Residue replacements in a minibinder against a Chloroflexota carrier domain

A serine at the start of a helix, flanked by aspartate and leucine, was the landmark of the site on this target, a carrier domain-containing protein from Chloroflexota.

Target sequence: MPSQIDQPLVEEIQALLADAMKVPIEMVTADLTFGDLPQWDSLGHMEILMRLEEKYGVEVNAETIARLVSIPEILQFLKENEHE

Starting binder, 94 residues: SRIVRRLERIVRRVLREYGVTAAGVDEEPDYIIARFIVSAPNVDERTRRRAERELERGLRPLKRRVRRGGRSVRLFVPILDGLLDIAILVRRAR

The predicted pose of the binder on its target:
Amino acid sequence: MPSQIDQPLVEEIQALLADAMKVPIEMVTADLTFGDLPQWDSLGHMEILMRLEEKYGVEVNAETIARLVSIPEILQFLKENEHE
Amino acid sequence: SRIVRRLERIVRRVLREYGVTAAGVDEEPDYIIARFIVSAPNVDERTRRRAERELERGLRPLKRRVRRGGRSVRLFVPILDGLLDIAILVRRAR
């Protein structure tokens, strides 16, 4: 169950993904993962990572590129770094 | 474009023992992203680090050249879906 505390952040992530991939927001479901849409391919993935870097300060490297392949993984990563 | 052809040439030379496929290019006025997929039967962290080191060495002359024009080169060598999914980002330096 996505908690009520997570819902605003999930919506922010969905909006970021939709804008990065240039797709309607309704195509970005909460369980979307890399490769589920033709627009979330290798290039789209880098567009998403660059936006996560700009908006949330995510360090982009080989580990985060490989880990942040779904909204749950992105959410979990951002929650881990919110304690600052 | 010249930068993209040069990137492809460098990647194929450095990783000549692998199957390298150009996986797409996004060219915009302020950045270029070039992607290359490398397949090999046993891609693991050791392979990733070795490829990363070799690519960093091979890209060094290009990094110096584009830096003179106010651009930077960032190299990423992640493992995605069991493959090295190389991304090279050329953008205007801040």
């Amino acid at each position: 169950m996505p908690s009520q505390i997570d819902q605003p952040l999930v919506e922010e992530i969905q909006a970021l993904l939709a804008d990065a991939m240039k797709v309607p927001i309704e195509m970005v479901t909460a369980d979307l993962t890399f490769g589920d849409l033709p627009q979330w391919d290798s290039l789209g993935h880098m567009e998403i990572l660059m936006r996560l870097e700009e908006k949330y300060g995510v360090e982009v490297n080989a580990e985060t590129i490989a880990r942040l392949v779904s909204i749950p993984e992105i959410l979990q990563f951002l929650k881990e770094n919110e304690h600052e | 474009s010249r930068i993209v052809r040069r990137l492809e040439r460098i990647v194929r030379r450095v990783l000549r023992e692998y199957g390298v496929t150009a996986a797409g290019v996004d060219e915009e006025p302020d950045y270029i992203i070039a992607r290359f997929i490398v397949s090999a039967p046993n891609v693991d962290e050791r392979t990733r680090r070795r490829a990363e080191r070799e690519l960093e060495r091979g890209l060094r002359p290009l990094k110096r050249r584009v830096r003179r024009g106010g651009r930077s080169v960032r190299l990423f060598v992640p493992i995605l879906d069991g493959l090295l999914d190389i991304a090279i980002l050329v953008r205007r330096a801040r």

Besides that serine, S42, the target presented hydrophobic L43, M46, M50 and I65 and acidic E47 and E53, which the binder met mainly with its strands. All structures and binding changes described here came from computation, and none was observed in an experiment. Each candidate was made from the best design so far, called the template, and all replacements were in the binder.

Candidate 1. I33→Y replaced a strand 2 isoleucine lying against target L43, M46 and M50, and D81→W a loop aspartate that grazed target F34. The pair was predicted to diminish binding sharply. No reliable bound arrangement emerged, so contacts could not show whether either bulky ring was responsible.

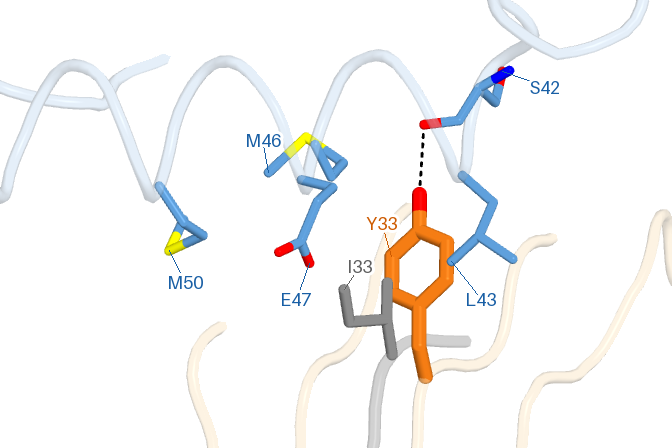
I33→Y with target S42, L43, M46, E47 and M50, showing the old side chain in gray, the new in orange and target residues in blue. In every panel, a dashed line is a polar contact in that particular model; the text counts only contacts that most of the models share.

Candidate 2. On strand 1, V25→T changed a valine that brushed target L43, and D26→E an aspartate near the like charge of target E47. Predicted binding stayed about level, and the template was kept. T25 still brushed L43, while E26 rested against it. Lengthening the acid preserved its negative charge, which probably offered little beside E47.

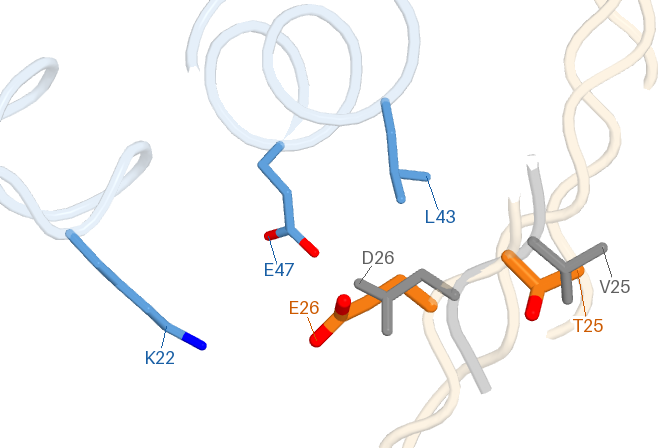
V25→T and D26→E with target K22, L43 and E47.

Candidate 3. R65→E altered a helix 2 residue without lasting target contact, and P78→I a strand 3 proline resting on target A62 and I65. Together they were predicted to boost binding greatly, and this became the template. The binder shifted: I78 met target F34, R35 reached target D41, and R74 traded its salt bridge to target E53 for a hydrogen bond to the target's V60 backbone. Isoleucine suits strands better than proline and may have encouraged the move, although E65, still without steady contact, could have contributed.

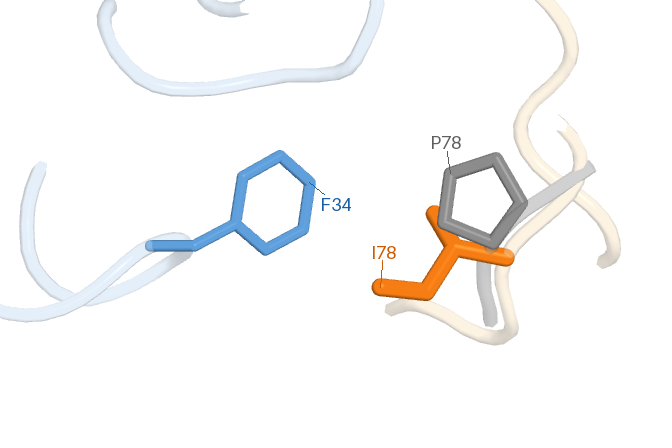
P78→I with target F34, the old binder superimposed on the new pose.

Candidate 4. I33→Y and I78→W put aromatic rings where one isoleucine had touched target L43, M46 and E47 and the other target F34. Binding was predicted to diminish steeply, and both were dropped. The binder could not be placed with confidence, leaving crowding as only a possible explanation.

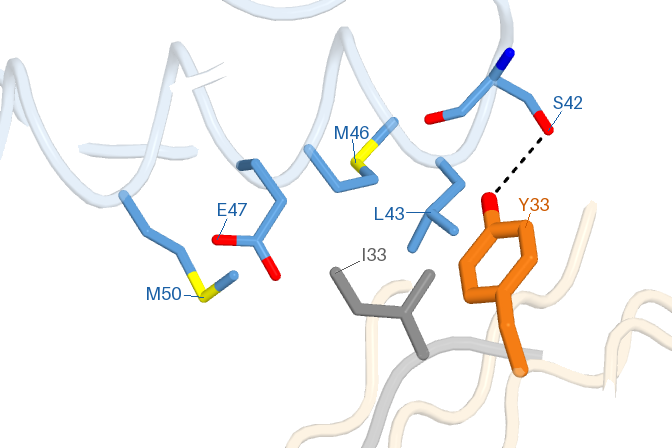
I33→Y with target S42, L43, M46, E47 and M50.

Candidate 5. R35→Y removed a strand 2 arginine that touched target L43 and formed a salt bridge with target D41; R91→Q removed a strand 4 arginine paired with target E53. This was predicted to diminish binding, so the template stood. In a shifted pose, Y35 lay against target S42, L43 and M46, while Q91 only skimmed target M50. The new packing apparently did not repay the loss of both charge pairs.

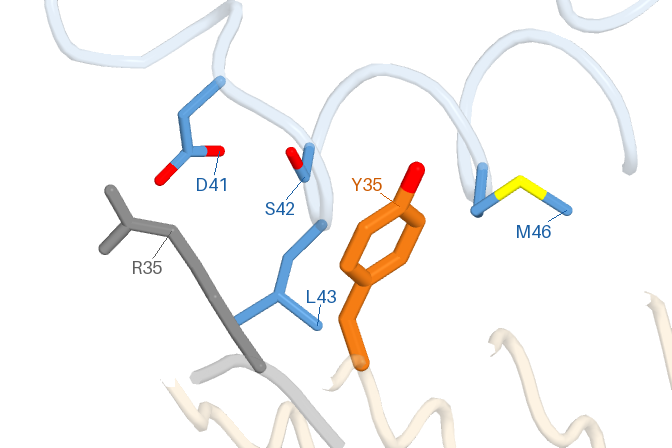
R35→Y with target D41, S42, L43 and M46.

Candidate 6. R35→Y and R91→Y turned the same partners of target D41 and E53 into tyrosines. The prediction was of greatly diminished binding, and neither was kept. No dependable complex was obtained. Tyrosine cannot form either salt bridge, which may have accounted for part of the loss.

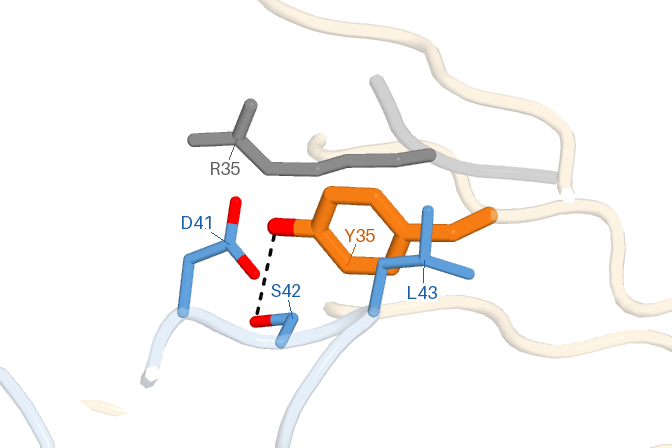
R35→Y with target D41, S42 and L43.

Candidate 7. D26→R reversed the charge near target E47, and R74→F replaced the strand 3 arginine that touched target I65 and hydrogen-bonded to the target's V60 backbone. The combination was predicted to boost binding and became the template. R26 formed a salt bridge with E47 and leaned on target L43, while F74 covered target N61 and I65. Turning repulsion into attraction and supplying a nonpolar ring were both plausible gains, but their shares could not be separated.

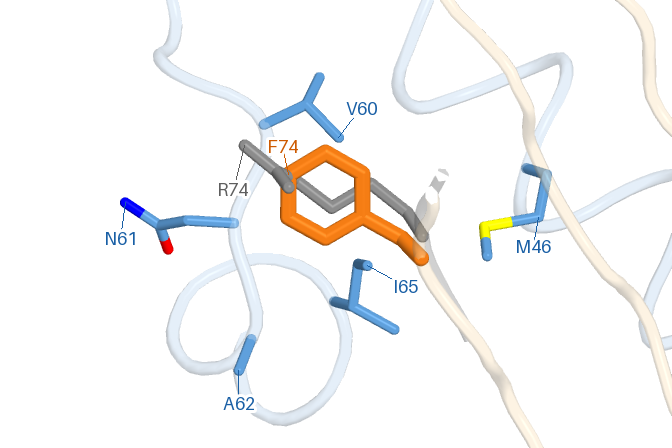
R74→F with target M46, V60, N61, A62 and I65.

Candidate 8. On strand 2, I33→V shortened the residue against target L43, M46 and E47, and R35→L replaced the arginine at target D41 and L43. These were predicted to diminish binding severely and were discarded. No trustworthy pose resulted. Valine may have underfilled the hydrophobic patch, and leucine had no polar group to offer D41.

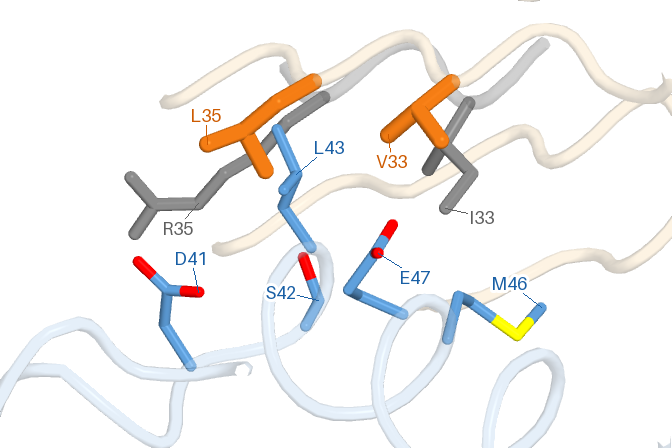
I33→V and R35→L, overlaid on the earlier design's pose, with target D41, S42, L43, M46 and E47.

Candidate 9. F74→M and F76→T removed two strand 3 rings, the first touching target N61 and I65, the second target F34, S42, H45 and I65. With binding predicted to diminish, the template remained. M74 reached target M46, V60, N61 and I65, but T76 retained only I65. The small threonine probably left too much surface uncovered, though the methionine was not tested separately.

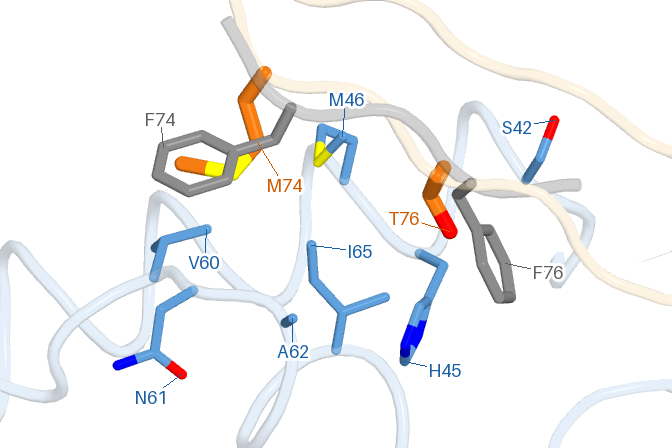
F74→M and F76→T with target S42, H45, M46, V60, N61, A62 and I65.

Candidate 10. A22→L enlarged a strand 1 residue with no persistent target contact; Y31→R replaced a strand 2 tyrosine that hydrogen-bonded to target E47 and rested on target M50. Predicted binding diminished greatly, and the candidate was set aside. L22 found no steady partner, R31 merely grazed target A66 and R67, and binder R26 lost its salt bridge to E47. This suggested that the binder had lost its hold around E47, despite the added positive charge.

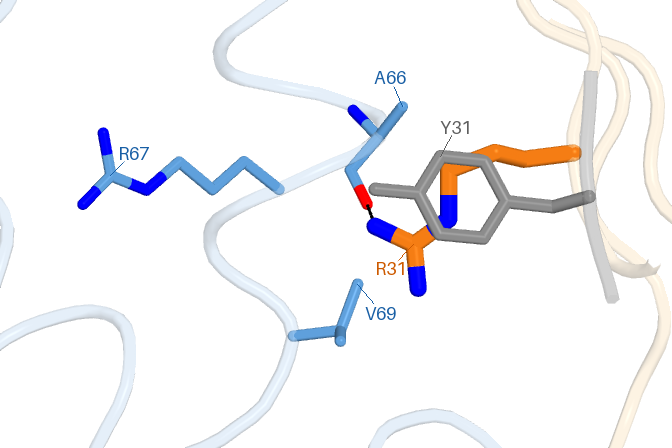
Y31→R with target A66, R67 and V69, the old binder superimposed on the new pose.

Candidate 11. R35→Q neutralized the arginine at target D41 and L43, and I78→A trimmed the isoleucine on target F34. The pair was predicted to boost binding and entered the template. Q35 hydrogen-bonded to target D41 and S42 while still touching L43. A78 stayed on F34, now joined by binder L80, and binder F74 reached target V60. The amide's bonds may have made up for the salt bridge, and alanine may have allowed a closer fit.

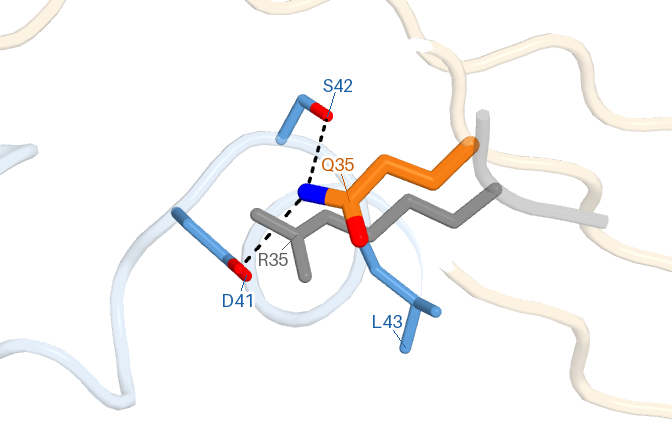
R35→Q with target D41, S42 and L43.

Candidate 12. R26→H and Y31→F changed two partners of target E47, the salt-bridging arginine and the hydrogen-bonding tyrosine, which also touched target M50. Little change in binding was predicted, and the template was retained. H26 hydrogen-bonded to E47, and F31 kept the M50 contact. A neutral donor for E47 and a ring over M50 seemed to serve about as well.

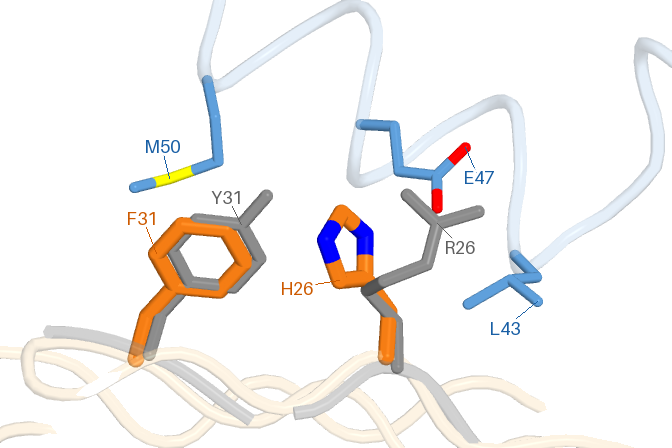
R26→H and Y31→F with target L43, E47 and M50.

Candidate 13. I33→Y enlarged the residue on target L43, M46 and E47, while F76→L replaced the ring on target F34, S42, H45 and I65. This candidate was predicted to diminish binding and was not adopted. Both new residues kept those partners, with Y33 adding a hydrogen bond to E47 and L76 reaching M46. However, binder Y31 lost its bond to E47, and neither it nor binder R26 still lay against that glutamate. Y33 may have displaced its neighbours.

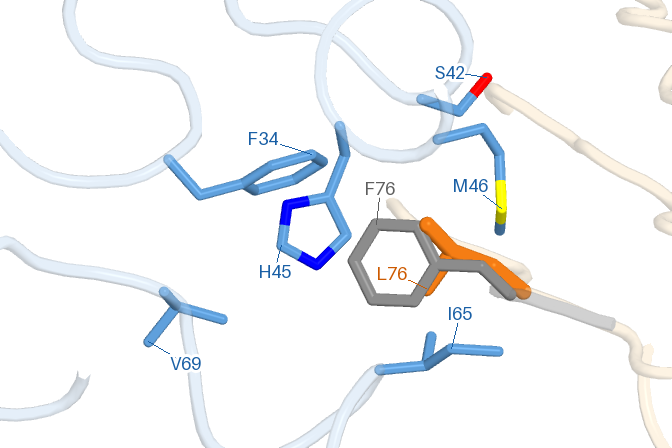
F76→L with target F34, S42, H45, M46, I65 and V69.

Candidate 14. G24→Y added a ring where a strand 1 glycine had skimmed target L43, and L80→V shortened a strand 3 leucine touching target F34 and D41. Diminished binding was predicted, leaving the template in place. Y24 settled on L43, but V80 held only F34, and the backbone hydrogen bond between binder I86 and target S42 disappeared. Losses around the serine perhaps outweighed the added packing.

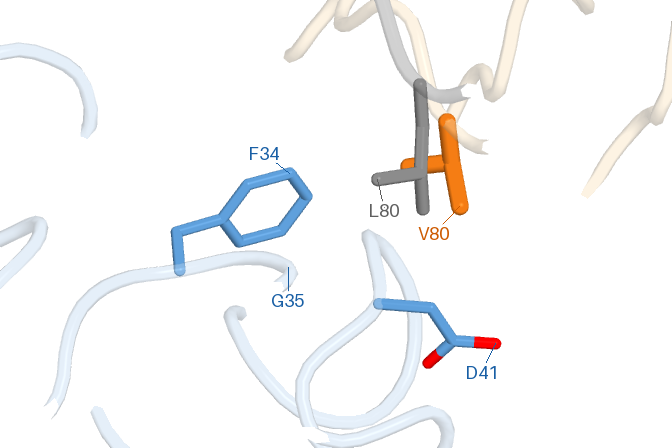
L80→V with target F34, G35 and D41.

Candidate 15. V25→G removed a side chain in light contact with target L43, and I33→D put an acid in place of the isoleucine on target L43, M46 and E47. They were predicted to diminish binding heavily and went no further. The binder's placement was uncertain. Aspartate would be poorly suited to hydrophobic neighbours and another acid, and glycine could have loosened strand 1.

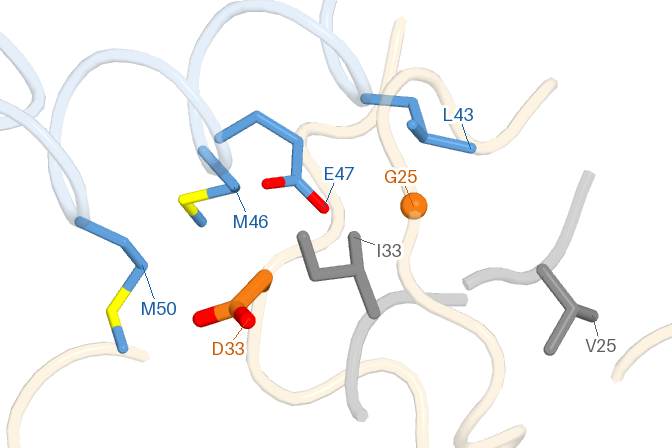
V25→G and I33→D, overlaid on the earlier design's pose, with target L43, M46, E47 and M50.

Candidate 16. Q35→M replaced the amide bonded to target D41 and S42, and A87→R a strand 4 alanine tucked against target S42 and M46. Binding was predicted to diminish drastically, so the template stayed. No convincing pose was found. Methionine could not reproduce the amide's hydrogen bonds, and arginine was probably too large for the alanine's space.

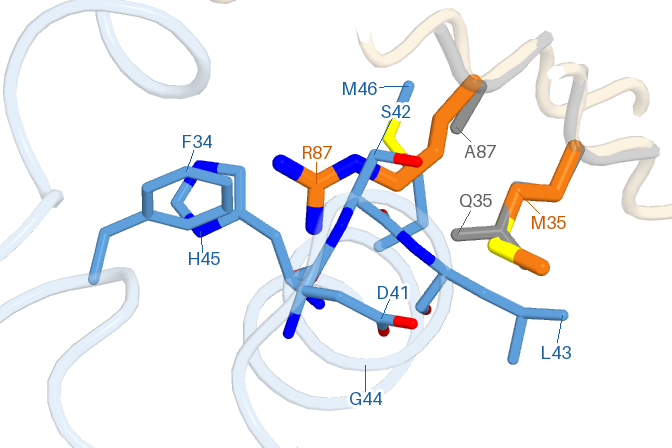
Q35→M and A87→R, overlaid on the earlier design's pose, with target F34 and D41 through M46.

Candidate 17. G19→V changed a strand 1 glycine lacking steady target contact, and F74→Y added a hydroxyl to the ring on target V60, N61 and I65. Computed binding was essentially unchanged, and neither was carried forward. V19 gained no regular partner, while Y74 kept N61 and I65 but not V60. The hydroxyl appeared to be tolerated without adding a bond.

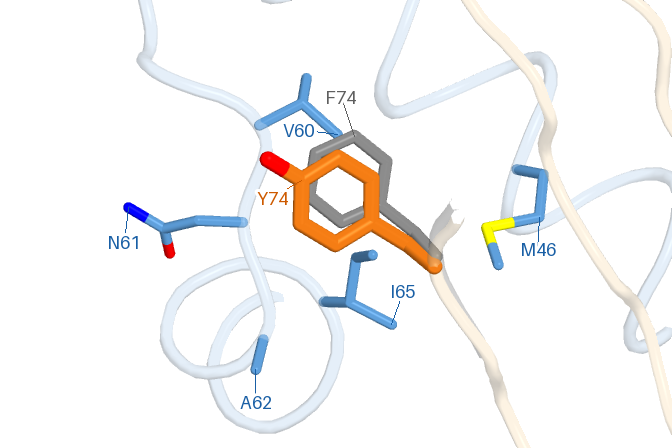
F74→Y with target M46, V60, N61, A62 and I65.

Candidate 18. A78→W enlarged the alanine on target F34, and I86→Y changed a strand 4 residue joined to target S42 by a backbone hydrogen bond. The two were predicted to diminish binding by a wide margin and were not retained. W78 spread over target F34, G35 and D41, and Y86 kept the backbone bond. Elsewhere, binder Y31, F74 and A87 lost packing against target E47, V60 and M46, respectively. The added bulk may have pried the rest of the sheet away.

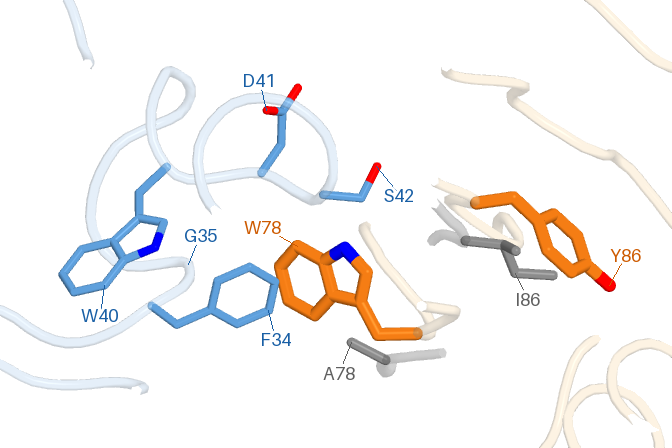
A78→W and I86→Y with target F34, G35, W40, D41 and S42.

The best design overall was candidate 11, which differed from the start by D26→R, R35→Q, R65→E, R74→F and P78→A. Together these were predicted to boost binding greatly, and the interface was modelled with confidence.

Final binder: SRIVRRLERIVRRVLREYGVTAAGVREEPDYIIAQFIVSAPNVDERTRRRAERELERGLRPLKREVRRGGRSVFLFVAILDGLLDIAILVRRAR

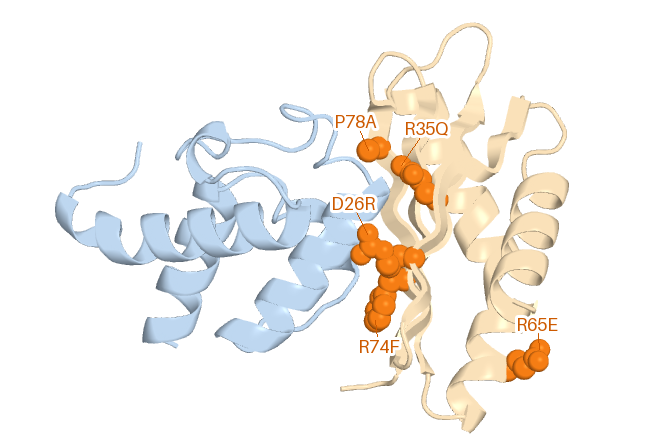
The whole final complex, with the target pale blue, the binder pale orange and side chains that differ from the start as orange spheres.

The predictions favored a hydrophobic sheet face with polar partners around it. Binder I33, a small A87 and L89 covered the target's L43, M46 and M50 patch. Aromatic rings suited binder position 74, by target N61 and I65, and position 76, by target F34, H45 and I65. Alanine or isoleucine at 78 and leucine at 80 suited target F34. Around target D41 and S42, the favored design offered glutamine at 35, with further hydrogen bonds to S42 from binder D85 and I86. Target E47 was best met by arginine or histidine at 26, beside a ring at 31 over target M50, and target E53 by arginine at 91.

The predictions disfavored candidates with tyrosine, valine or aspartate at binder position 33, hydrophobic or aromatic residues at 35, smaller residues at 76 or 80, tryptophan at 78, or arginine at 31 or 87. Because replacements came in pairs, these preferences for single positions remained inferences.